The target was a BrnT family toxin from Sphingomonas.

Target sequence: MEIEFDPAKRLLTLTDRRLDFLDAPRLFESRSLTVVDDRIDYGEERFVSYGFIDAIAIALVWTDREGVMRIISMRKMHIEEIQYVGLD

Starting nanobody, numbered sequentially along the chain: QVQLVESGGGLVQTGDSLRLSCAASGRSASSYALGWFRQAPGKERELVAAISSSGVFTYYADFAKGRFTISRDNAKNMLYLRMSSLKPEDTAVYYCAALNLDDDYDYDDIKYYWGQGTQVTVSS

Every structure and outcome here reflects a computer's prediction of the interface, and none was measured at the bench.

The first candidate made three edits to the nanobody: phenylalanine 57 to leucine, tyrosine 59 to lysine and aspartate 106 to tyrosine. It was expected to be a much weaker binder and could not be docked reliably. In CDR2, Phe57 had rested on the target's Leu14 and Tyr59 on its Pro7, while Asp106 in CDR3 had no consistent partner. Losing the aromatic rings may have hurt, but the starting design remained the template.

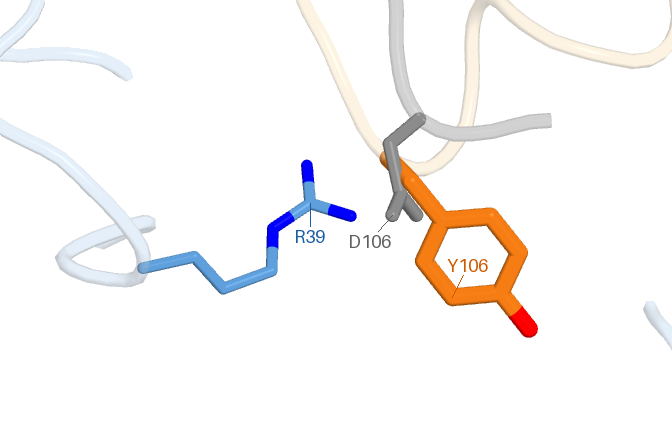
Aspartate 106 to tyrosine near the target's Arg39, with the old side chain gray, the new one orange and target residues blue. These views use one predicted model apiece and draw its polar contacts as dashes; the text follows the consensus of the predictions, so the two can differ.

Asparagine 100 to lysine, in CDR3, was predicted to boost binding greatly, and this candidate became the template. Asn100 had grazed the target's Leu12 and Asp16, and lysine only brushed Leu12. The benefit may have been indirect: the binder's Asp106 gained a salt bridge to target Arg75 and its Tyr107 met target Ile40, although its Leu101 left target Lys9.

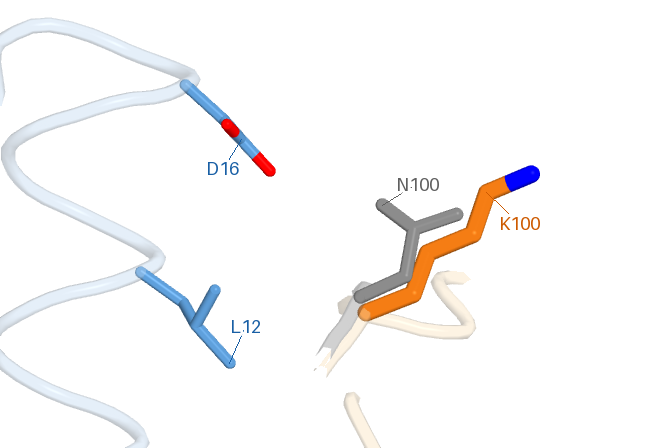
Asparagine 100 to lysine, with target Leu12 and Asp16.

Leucine 99 to tyrosine with aspartate 108 to leucine, both in CDR3, was predicted to weaken binding severely, leaving no trustworthy complex. Leu99 had lain against the target's Leu12. Asp108 had formed a salt bridge with target Arg17 and hydrogen bonds with Ser73 and, through backbone, Lys9. A leucine side chain offers neither charge nor hydrogen bonds, though the bulkier Tyr99 could also have been responsible.

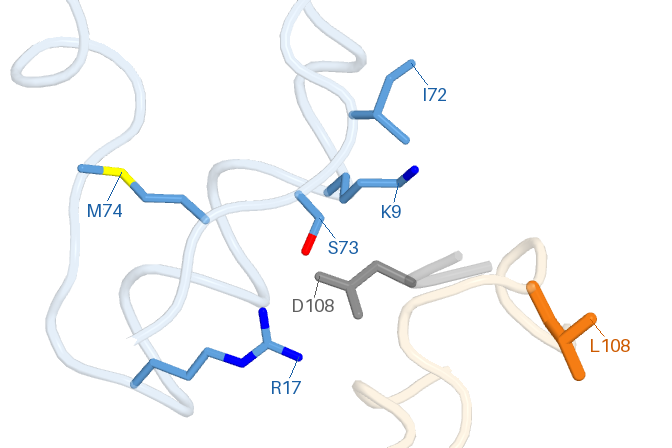
Aspartate 108 to leucine, laid onto the earlier pose, with target Lys9, Arg17 and Ser73.

Tyrosine 105 to phenylalanine left predicted binding about the same and was not kept. This CDR3 tyrosine only skimmed the target's Arg39, and phenylalanine made no lasting contact, so the hydroxyl seemed to matter little in this template.

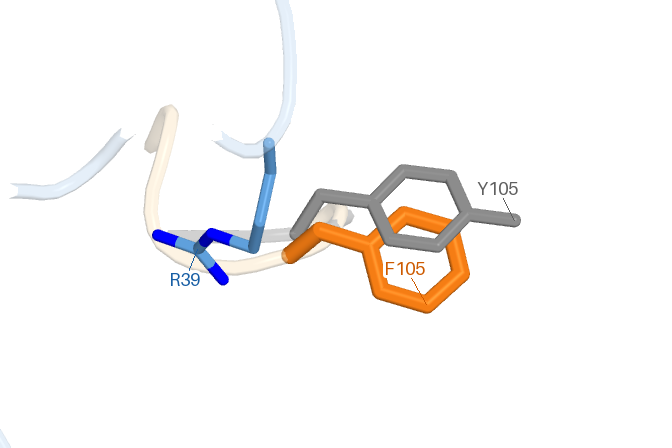
Tyrosine 105 to phenylalanine, with target Arg39.

With serine 52 to tyrosine, the candidate was expected to be a far weaker binder. The small CDR2 serine had sat just within reach of the target's Leu11 and Thr15. No reliable placement emerged with tyrosine, suggesting too little room for a ring.

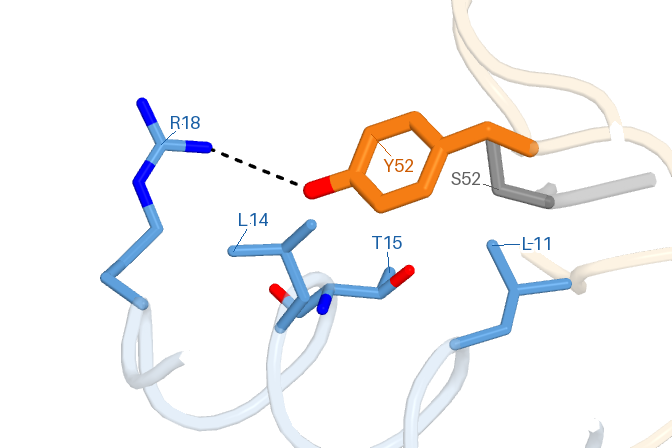
Serine 52 to tyrosine, with target Leu11, Leu14 and Thr15.

Alanine 33 to tryptophan, in CDR1, was predicted to diminish binding sharply. Alanine had lightly touched the target's Leu11 and Leu12, whereas tryptophan pressed against both, reached Thr15 and hydrogen-bonded to Asp16. However, the nanobody shifted: its Phe57, Tyr59 and Asp106 lost their respective contacts with target Leu14, Pro7 and Arg39. The new contacts apparently did not make up for that displacement.

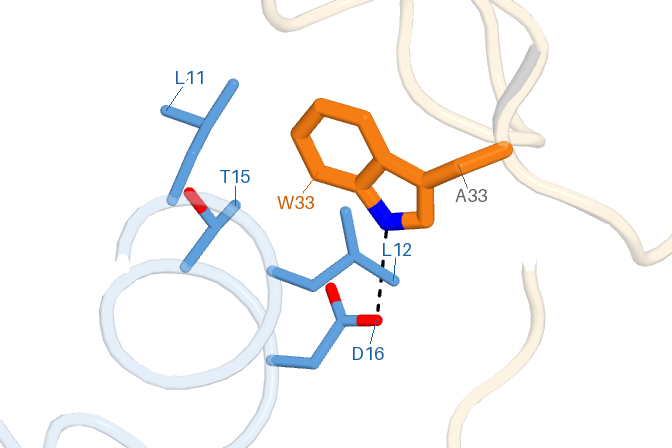
Alanine 33 to tryptophan, the old binder laid onto the new pose, with target Leu11, Leu12, Thr15 and Asp16.

Serine 52 to arginine, tyrosine 107 to histidine and isoleucine 110 to methionine together weakened predicted binding greatly, and the placement became uncertain. In CDR3, Tyr107 had leaned on the target's Ile40 and Tyr42, and Ile110 on its Ala8, Lys9 and Leu12. Crowding at position 52 was again plausible, but the edits could not be separated.

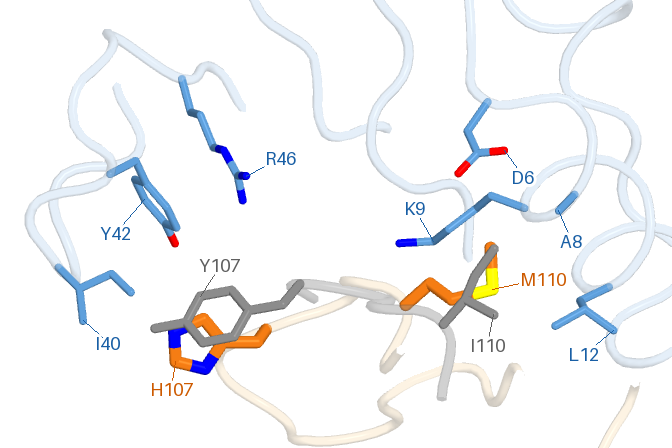
Isoleucine 110 to methionine and tyrosine 107 to histidine, with target Ala8, Lys9, Leu12, Ile40 and Tyr42.

Serine 54 to asparagine with tyrosine 107 to aspartate gave a candidate expected to be a stronger binder, which became the template. Position 54, in CDR2, stayed clear of the target throughout. Asp107 kept the backbone hydrogen bond to target Lys9 and traded ring contacts with Ile40 and Tyr42 for a salt bridge to Arg46. That charge pairing was the likelier cause, though it was not tested alone.

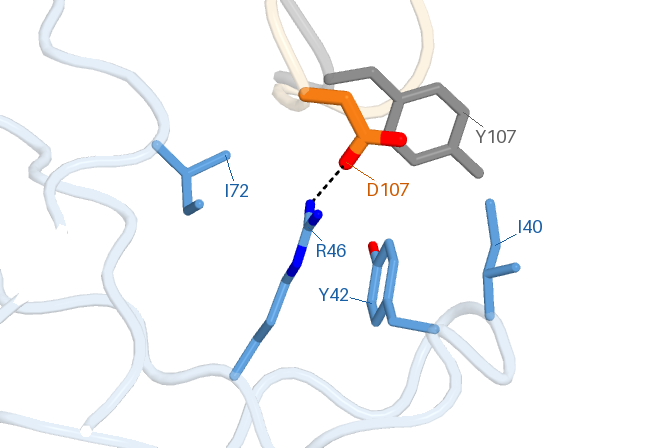
Tyrosine 107 to aspartate, with target Ile40, Tyr42 and Arg46.

The next candidate combined leucine 99 to tyrosine, leucine 101 to glycine and aspartate 106 to alanine. Predicted binding diminished steeply, with no dependable docking. Both CDR3 leucines had covered the target's Leu12, and Asp106 had paired with its Arg39 and Arg75, so hydrophobic and electrostatic support were probably disturbed together.

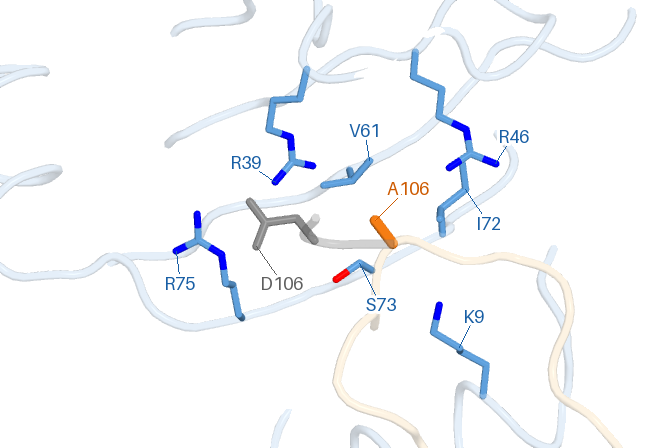
Aspartate 106 to alanine, with target Arg39, Val61 and Arg75.

Tyrosine 59 to proline was predicted to weaken binding. Proline still met the target's Pro7 and added Leu11, but neighboring contacts rearranged, and the binder's Ser52 and Asp106 lost close contact with target Thr15 and Arg39, respectively. Tyrosine's broad ring may have seated CDR2 better.

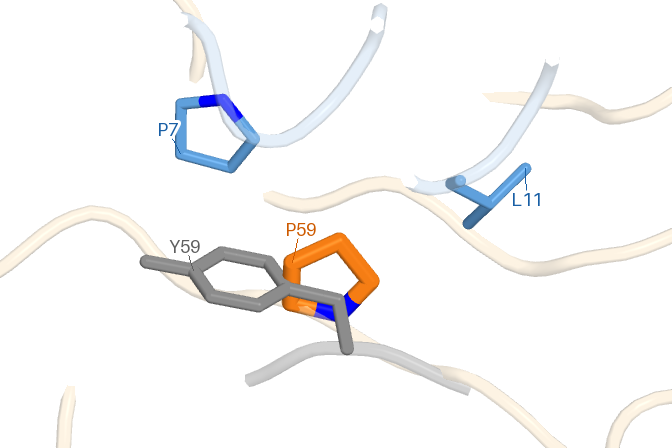
Tyrosine 59 to proline, with target Pro7 and Leu11.

Aspartate 106 to asparagine made no appreciable difference to predicted binding, and the template stood. Aspartate had bridged to the target's Arg39 and Arg75 but lay near its negative Glu81. Asparagine instead hydrogen-bonded to Arg75 and touched Val61, while the binder's Asp108 gained a hydrogen bond to target Ser73. These contacts and the relief of repulsion perhaps offset the lost salt bridges.

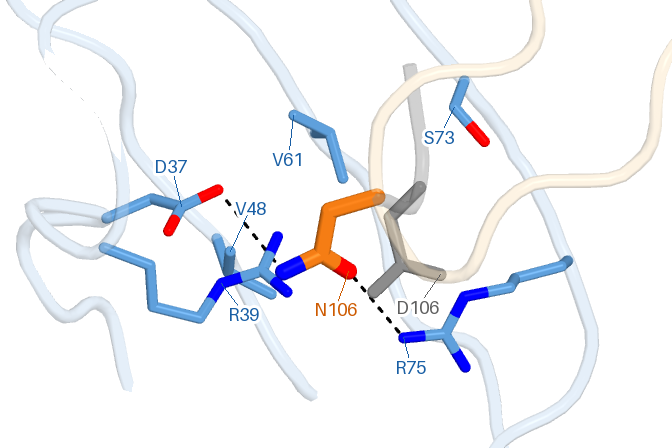
Aspartate 106 to asparagine, with target Arg39, Val61 and Arg75.

Leucine 101 to aspartate, aspartate 106 to asparagine and isoleucine 110 to leucine were together predicted to diminish binding greatly. The nanobody docked differently, with positions 101 and 110 both leaving the target's Leu12, and the edited residues merely grazed its Arg17, Arg39 and Lys9. Since Asn106 alone had been tolerated, disruption of the hydrophobic patch was the likely cause.

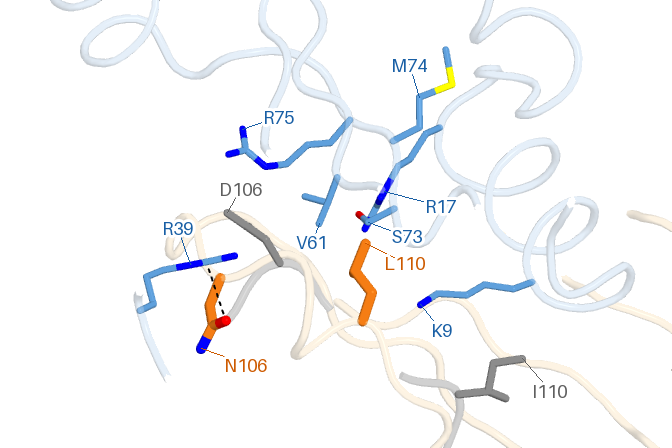
Aspartate 106 to asparagine and isoleucine 110 to leucine, with target Lys9, Arg39 and Arg75.

Leucine 99 to methionine, aspartate 103 to glutamate and aspartate 106 to asparagine were predicted to strengthen binding, and all entered the template. Met99 touched the target's Leu12 more lightly than leucine had. In CDR3, the longer Glu103 turned a glancing contact with target Arg17 into a salt bridge, despite nearby Asp16. Asn106 hydrogen-bonded to target Asp37 and Arg75, and the binder's Tyr105 now engaged target Arg39 and Glu81. Asn106 alone had made little difference, so the gain presumably needed at least one of its companions.

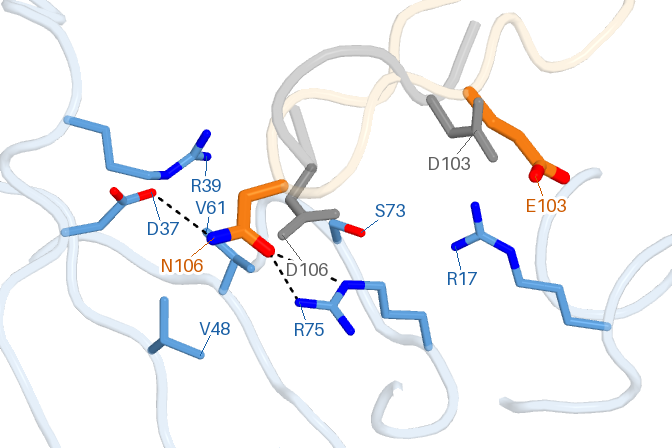
Aspartate 106 to asparagine and aspartate 103 to glutamate, with target Arg17, Asp37 and Arg75.

Serine 52 to threonine, tyrosine 105 to tryptophan and tyrosine 112 to phenylalanine produced what was expected to be a much weaker binder. Thr52 kept the target's Leu11 but lost Thr15. Trp105 retained only target His78, giving up Arg39 and hydrogen bonds to Arg75 and Glu81. Phe112, in CDR3, lost faint contacts with target Asp6 and Ala8. Position 105 lost the most, but its share of the effect was unknown.

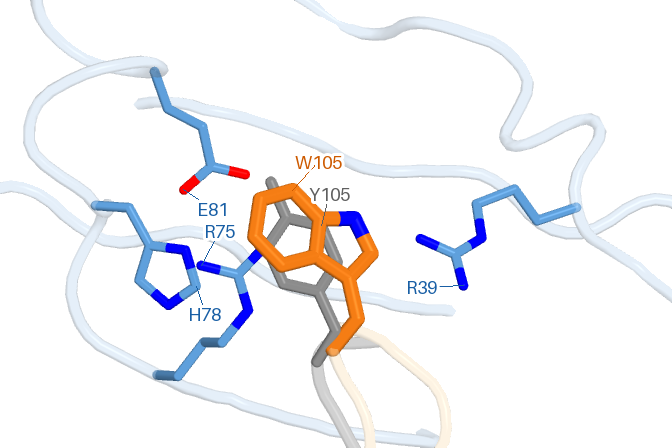
Tyrosine 105 to tryptophan, with target Arg39, Arg75, His78 and Glu81.

Predicted binding was essentially unchanged by phenylalanine 57 to tyrosine, which was not adopted. The ring stayed on the target's Leu14 and also reached Leu11, suggesting that either aromatic residue suited this spot.

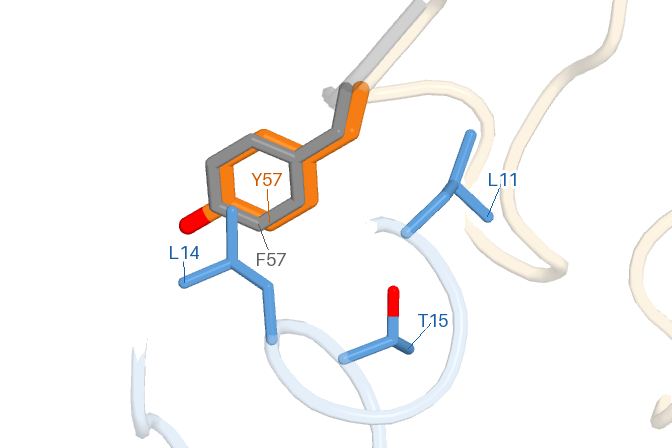
Phenylalanine 57 to tyrosine, with target Leu11, Leu14 and Thr15.

Phenylalanine 57 to tyrosine with tyrosine 59 to asparagine was predicted to weaken binding markedly. The two positions still touched the target's Leu14 and Pro7, although the binder's Ser52 lost target Thr15. Because Tyr57 alone had been harmless, Asn59 was implicated. The contacts hardly explained so large a drop, but a small amide probably covered Pro7 less well than a ring.

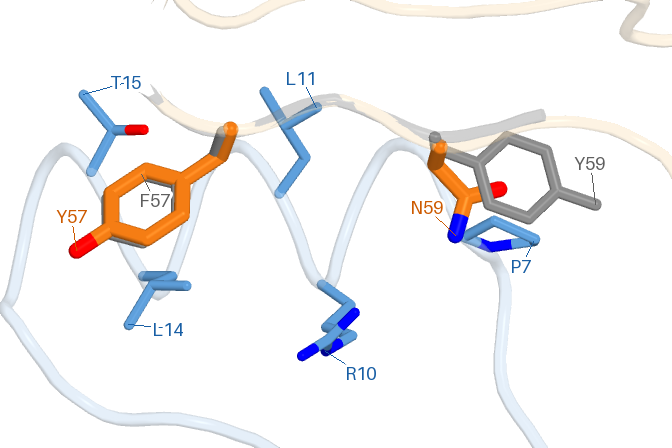
Phenylalanine 57 to tyrosine and tyrosine 59 to asparagine, with target Pro7, Leu11, Leu14 and Thr15.

The best design carried Asn54, Met99, Lys100, Glu103, Asn106 and Asp107, and was expected to be a far stronger binder than the starting nanobody.

Final sequence: QVQLVESGGGLVQTGDSLRLSCAASGRSASSYALGWFRQAPGKERELVAAISSNGVFTYYADFAKGRFTISRDNAKNMLYLRMSSLKPEDTAVYYCAAMKLDEDYNDDDIKYYWGQGTQVTVSS

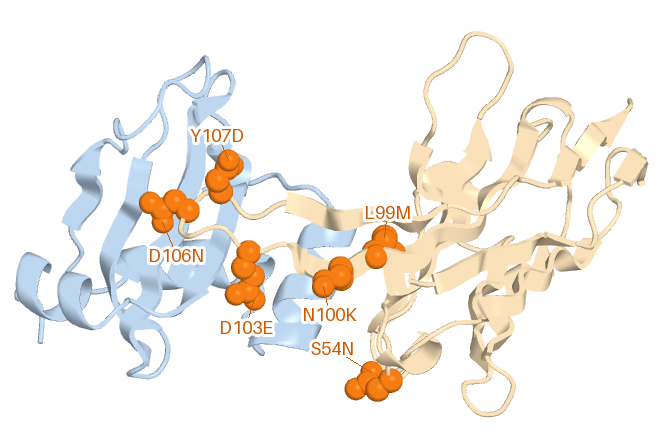
The final complex, with the target pale blue, the binder pale orange and side chains that differ from the start as orange spheres.

Along the target's helix from Pro7 to Arg17, the predictions favored aromatic rings at binder positions 57 and 59, hydrophobic Leu101 and Ile110 over target Leu12, and small residues at 33 and 52. Lysine was preferred to asparagine at 100, despite little direct contact. The target's charged surface was best met by binder Glu103 and Asp108 at Arg17, Asp107 at Arg46, and hydrogen-bonding Tyr105 and Asn106 around Asp37, Arg75 and Glu81. The predictions argued against bulk at 33 or 52 and against removing the ring at 59. Less certainly, since these edits came in combinations, they also disfavored tyrosine at 99, tryptophan at 105 and the loss of Leu101, Asp108 or Ile110.